Interviewer: The target is a thermonuclease from Sphingobacterium: MKILLRCLPLFFIAFTSFADQSKRLETVPDQSYIVRRVIDGDTFVIEDGSSKGTKVRFIGIDAPESRNTGRKLIGYFGAESKKYLTERLKNKHVSLTFDVAKRDRYGRLLAYVYIDSVLLNAELVEKGYAVTMTVPPNVKYAAYFRELEQKARLHKAGLWK

The starting design is a 66-residue minibinder: VTKKEEYLVRREQYAEYKAELKQFKEGRADAGPEDRKGLAEYDQIIKELKGRLKKLYKKIKAYEAQ

Where do they meet?

Designer: The binder's first two helices lie against a target helix bearing Ala143, Arg146, Gln150, Arg153 and Leu154, and a loop bearing Thr134, Pro136, Pro137 and Val139. The site mixes positive charges with nonpolar patches. All structures and outcomes here are computed predictions, untested by experiment. Each round mutates the template, meaning the best design so far.

Interviewer: What comes of E6D with E41D?

Designer: The pair is predicted to be strongly deleterious. Binder Glu6, in helix 1, rests against target Leu154, and Glu41, in helix 2, against Pro137 and Val139. Aspartate keeps the charge with less reach, but the variant cannot be placed reliably, so neither mutation can be singled out.

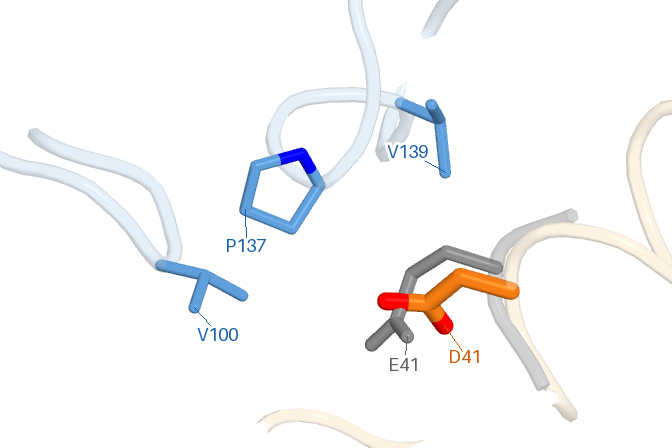
E41D overlaid on the earlier pose near target Val100, Pro137 and Val139, with the old side chain gray, the new orange and target residues blue. The close-ups each come from a single predicted structure, whose polar contacts are dashed; the text counts only contacts that most of the models share.

Interviewer: And I45V with R52K?

Designer: These are predicted to be deleterious. Both lie in helix 2. Valine retains isoleucine's contacts with target Thr134 and Val139. Lysine keeps the hydrogen bond to target Gln150 but loses arginine's bond to the Ala143 backbone and its packing against Arg146. Either smaller side chain could contribute.

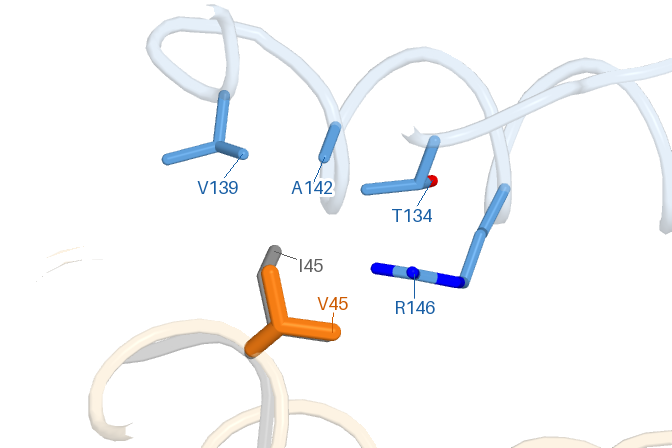
I45V beside target Thr134, Val139, Ala142 and Arg146.

Interviewer: What about E20R?

Designer: The prediction is strongly deleterious. Binder Glu20, in helix 1, forms a salt bridge with target Arg146. Reversing the charge probably turns attraction into repulsion, and no dependable binding arrangement emerges.

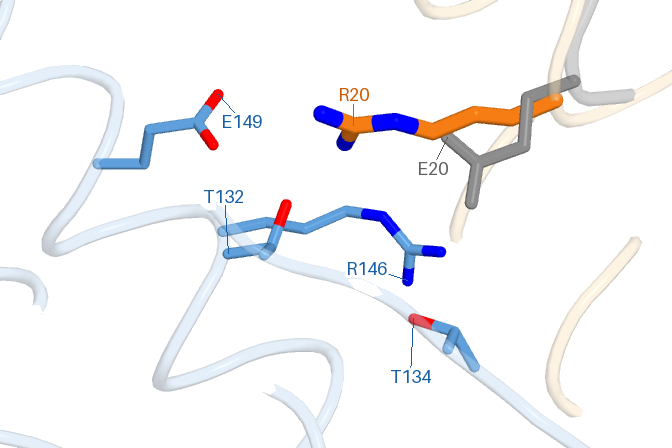
E20R overlaid on the earlier pose near target Thr134, Arg146 and Glu149.

Interviewer: How does F24N fare?

Designer: It is predicted to be strongly deleterious. Binder Phe24, in helix 1, covers target Thr134 and Pro136. Aromatic rings pack well against proline, which small, polar asparagine presumably cannot match. The binder's placement becomes uncertain.

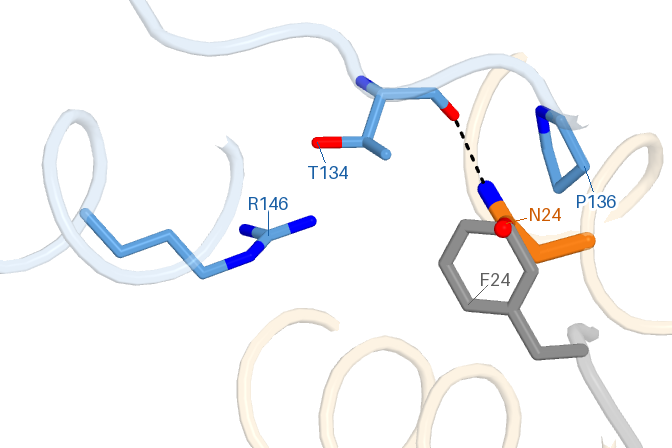
F24N with target Thr134, Pro136 and Arg146.

Interviewer: What does E41G do?

Designer: It is predicted to be beneficial and joins the template. Glutamate lies against target Pro137 and Val139, whereas glycine only grazes Pro136 and Val139. Meanwhile, binder Lys37 gains packing against target Val100, and binder Gln44 against Val139. Removing a charged side chain may let helix 2 settle onto this nonpolar surface.

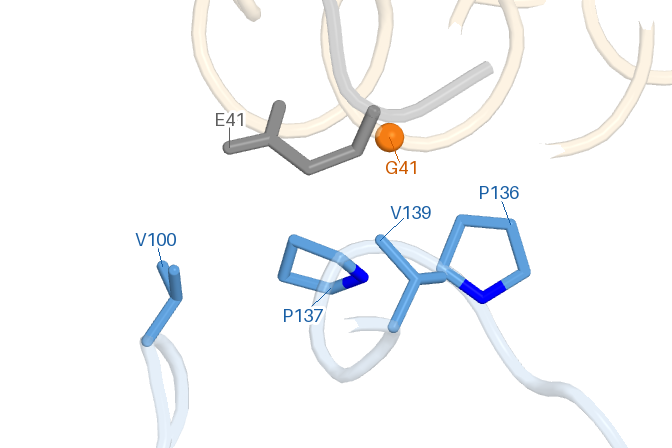
E41G among target Val100, Pro136, Pro137 and Val139.

Interviewer: And E12D with I45R?

Designer: Together they are predicted to be strongly deleterious. In the template, Glu12 in helix 1 pairs with target Arg153, and Ile45 sits against target Thr134 and Val139. The variant has no reliable placement. A long, charged arginine may suit isoleucine's niche poorly, though this round cannot separate the mutations.

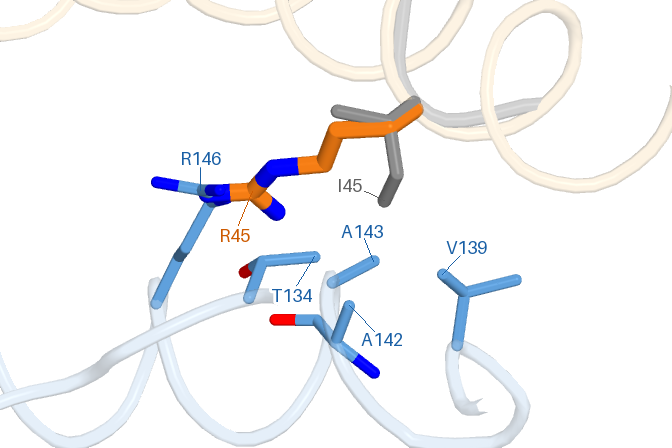
I45R overlaid on the earlier pose near target Thr134, Val139 and Arg146.

Interviewer: What about F24Y with Q44V?

Designer: This round is predicted to be neutral, so the template stands. Tyrosine preserves the ring's packing against target Thr134 and Pro136 and adds a hydrogen bond to the Thr134 backbone. Valine still touches target Val139 but loses glutamine's bond to its backbone. Gain and loss may cancel.

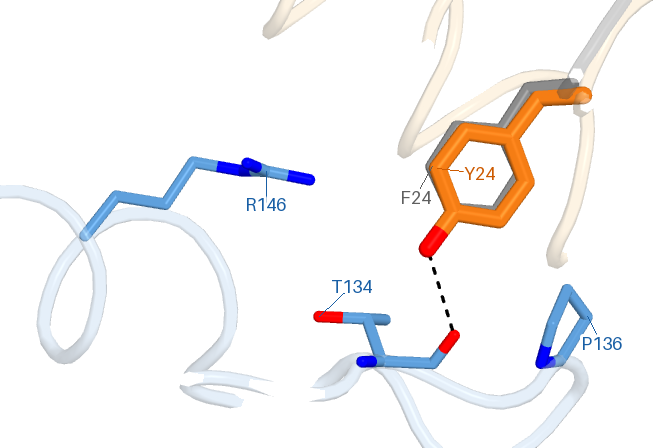
F24Y with target Thr134, Pro136 and Arg146.

Interviewer: How do E6R and G38P fare?

Designer: They are predicted to be deleterious, for reasons the contacts leave open. Binder position 6 still meets target Leu154, and position 38 still brushes Pro136 and Pro137. Proline could strain helix 2, or arginine could be unwelcome near a positively charged site.

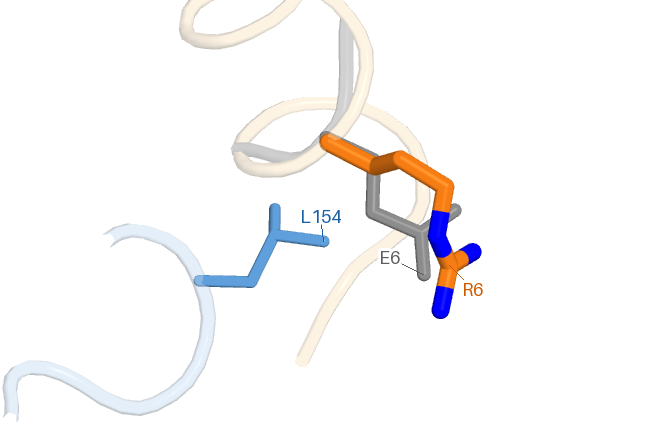
E6R beside target Leu154, with the old binder overlaid on the new pose.

Interviewer: What happens with V9D?

Designer: A strongly deleterious effect is predicted. Binder Val9, in helix 1, nestles against target Leu154. Aspartate trades that for a salt bridge to Arg153, while binder Glu5 loses its bridge to target Lys156, and binder Gln13 its hydrogen bond to Gln150. The new charge pair apparently cannot replace the nonpolar fit.

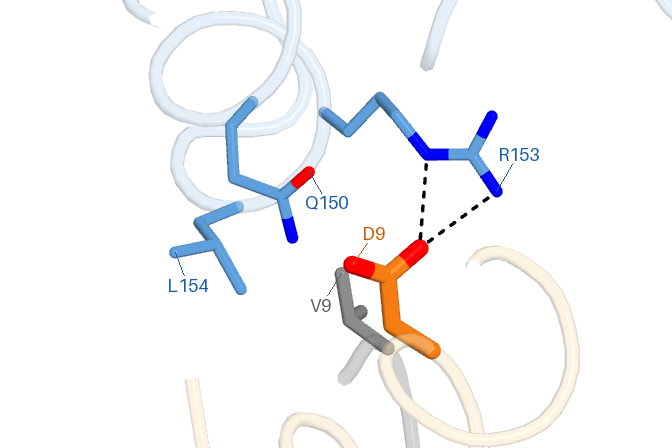
V9D near target Gln150, Arg153 and Leu154.

Interviewer: And R52F?

Designer: That is predicted to be neutral and is not kept. Arginine's hydrogen bond to the target's Ala143 backbone goes, as does the bridge from binder Glu48 to target Arg146. The ring spreads over Ala143, Arg146 and Glu147, which may compensate.

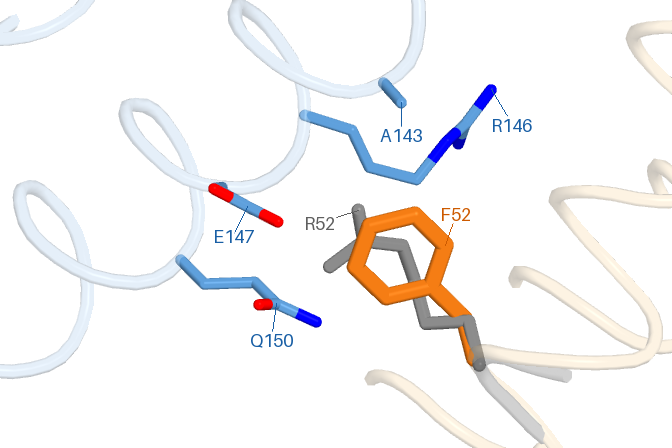
R52F with target Ala143, Arg146, Glu147 and Gln150.

Interviewer: What about R52Y?

Designer: Tyrosine is predicted to be deleterious. It keeps arginine's contacts with target Ala143 and Arg146, but binder Glu48 again loses its salt bridge, and binder Gln13 parts from target Gln150. Accommodating the hydroxyl may disturb these neighbours.

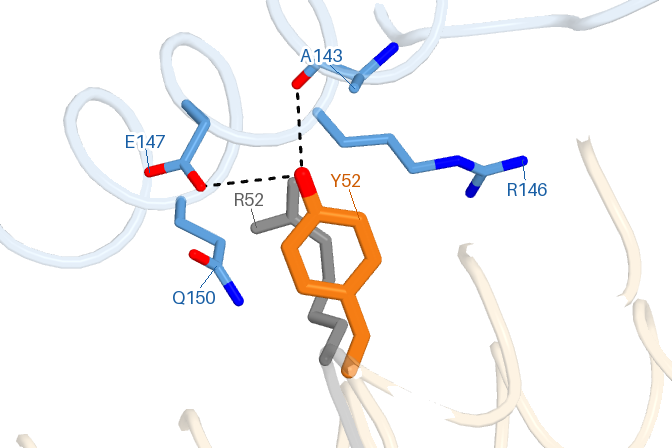
R52Y with target Ala143, Arg146, Glu147 and Gln150.

Interviewer: What comes of V1M with Q13I?

Designer: The pair is predicted to be beneficial, and both enter the template. At the binder's N-terminus, valine only skims target Leu154 and His155, while the longer methionine lies against Leu154 and Lys156. In helix 1, isoleucine gives up glutamine's hydrogen bond to target Gln150 but still packs against Gln150 and Arg153. Binder Tyr17 gains a hydrogen bond to target Glu149 and contact with Gln150, and binder Arg52 bonds to Gln150. Better nonpolar packing from either mutation could be responsible.

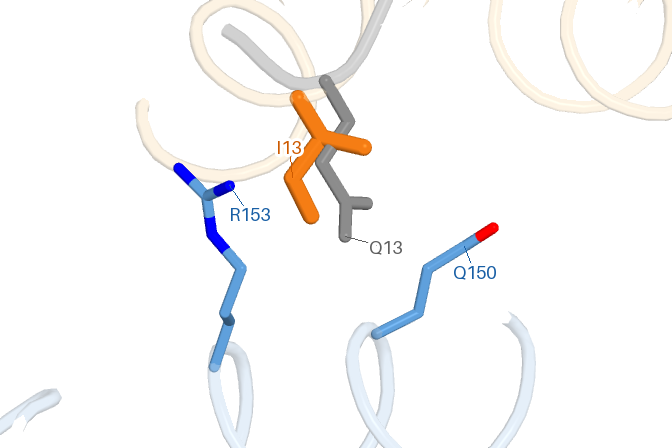
Q13I beside target Gln150 and Arg153.

Interviewer: How does E5D fare?

Designer: The prediction is neutral, and the template stays. Binder Glu5, in helix 1, now hardly reaches target Lys156, so little seems lost when aspartate makes no lasting contact.

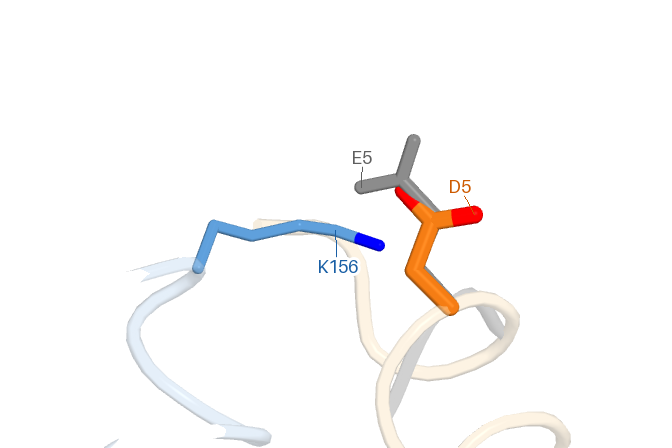
E5D near target Lys156.

Interviewer: And K3P with E48D?

Designer: They are predicted to be neutral, and neither is retained. Binder position 3 makes no steady target contact either way and lies at the start of helix 1, where proline is often tolerated. In helix 2, aspartate preserves glutamate's packing against target Ala143 and bridge to Arg146. Binder Arg52 gains contact with target Glu147, while binder Tyr17 loses its bond to Glu149.

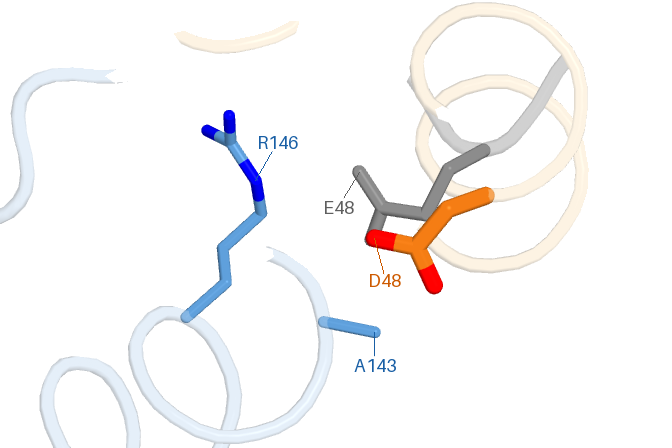
E48D beside target Ala143 and Arg146.

Interviewer: What about I13W with E48L?

Designer: This combination is predicted to be strongly deleterious. Tryptophan adds target Leu154 to isoleucine's contacts, but binder Glu6, Val9 and Tyr17 lose packing against Leu154, Arg153 and Arg146 respectively, suggesting crowding. Leucine touches target Ala142 and Ala143 but forfeits the Arg146 salt bridge. Either or both could matter.

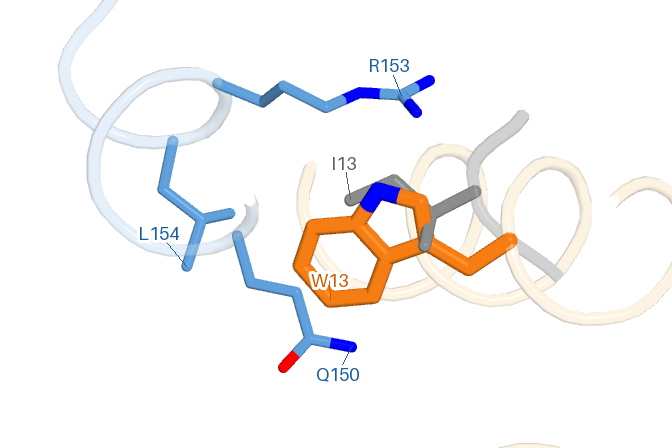
I13W among target Gln150, Arg153 and Leu154.

Interviewer: What do E12D and K37W do?

Designer: Their effect is predicted to be neutral, leaving the template unchanged. Aspartate reduces the salt bridge with target Arg153 to a glancing contact, and tryptophan, in helix 2, meets target Val100 as lysine does. This suggests that I45R is the main problem in the earlier round containing E12D.

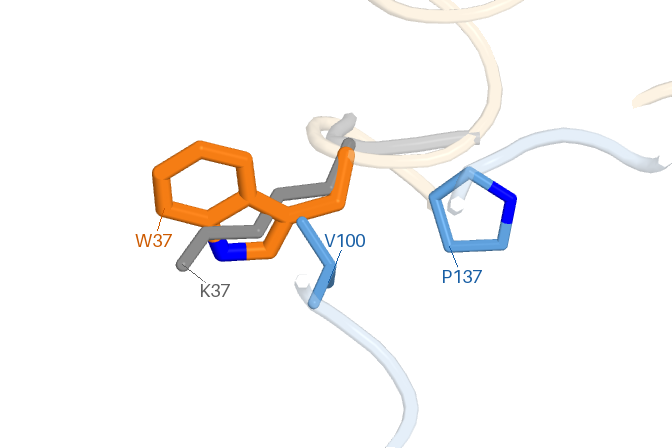
K37W near target Val100 and Pro137.

Interviewer: And L49Y?

Designer: It is predicted to be strongly deleterious. Binder Leu49, in helix 2, leans on target Arg146. Tyrosine keeps that contact and adds a hydrogen bond, but binder Glu48 loses its bridge to Arg146, and binder Tyr17 its contacts with Glu149 and Gln150. The larger ring probably displaces its neighbours.

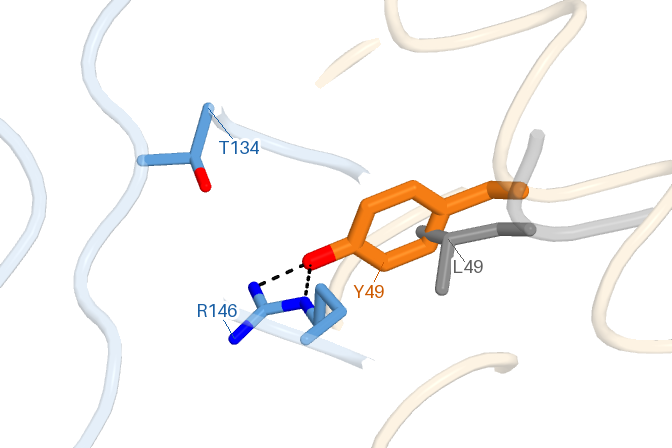
L49Y beside target Thr134 and Arg146.

Interviewer: Which design is best overall?

Designer: The template carrying V1M, Q13I and E41G, whose interface is confidently modelled and predicted to be far better than the starting one: MTKKEEYLVRREIYAEYKAELKQFKEGRADAGPEDRKGLAGYDQIIKELKGRLKKLYKKIKAYEAQ

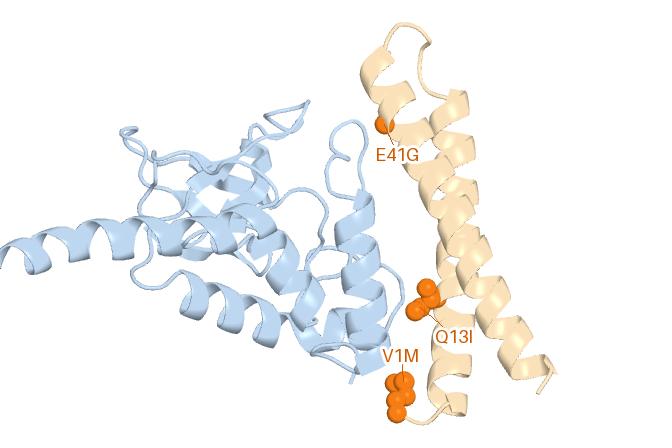
The final complex, with the target pale blue, the binder pale orange and V1M, Q13I and E41G as orange spheres.

Interviewer: What does this target want from a binder?

Designer: The predictions favor nonpolar packing flanked by acidic partners for the target's arginines. Against the target loop, that means an aromatic ring at binder position 24, isoleucine at 45 and tiny glycine at 41. Along the target helix, they favor binder Val9 and the combination of Met1 and Ile13.

Target Arg146 appears central, pairing with binder Glu20 and an acid at 48 while binder Tyr17, Leu49 and Arg52 pack around it. Phenylalanine also serves at 52. Binder Glu12 and Glu16 pair with target Arg153, though the Glu12 bridge looks dispensable.

The predictions disfavor positive charge at binder position 20, aspartate at 9, a small polar residue at 24, tyrosine at 49 or 52, and probably arginine at 45. An added hydrogen bond or salt bridge is not expected to help if it costs the surrounding contacts.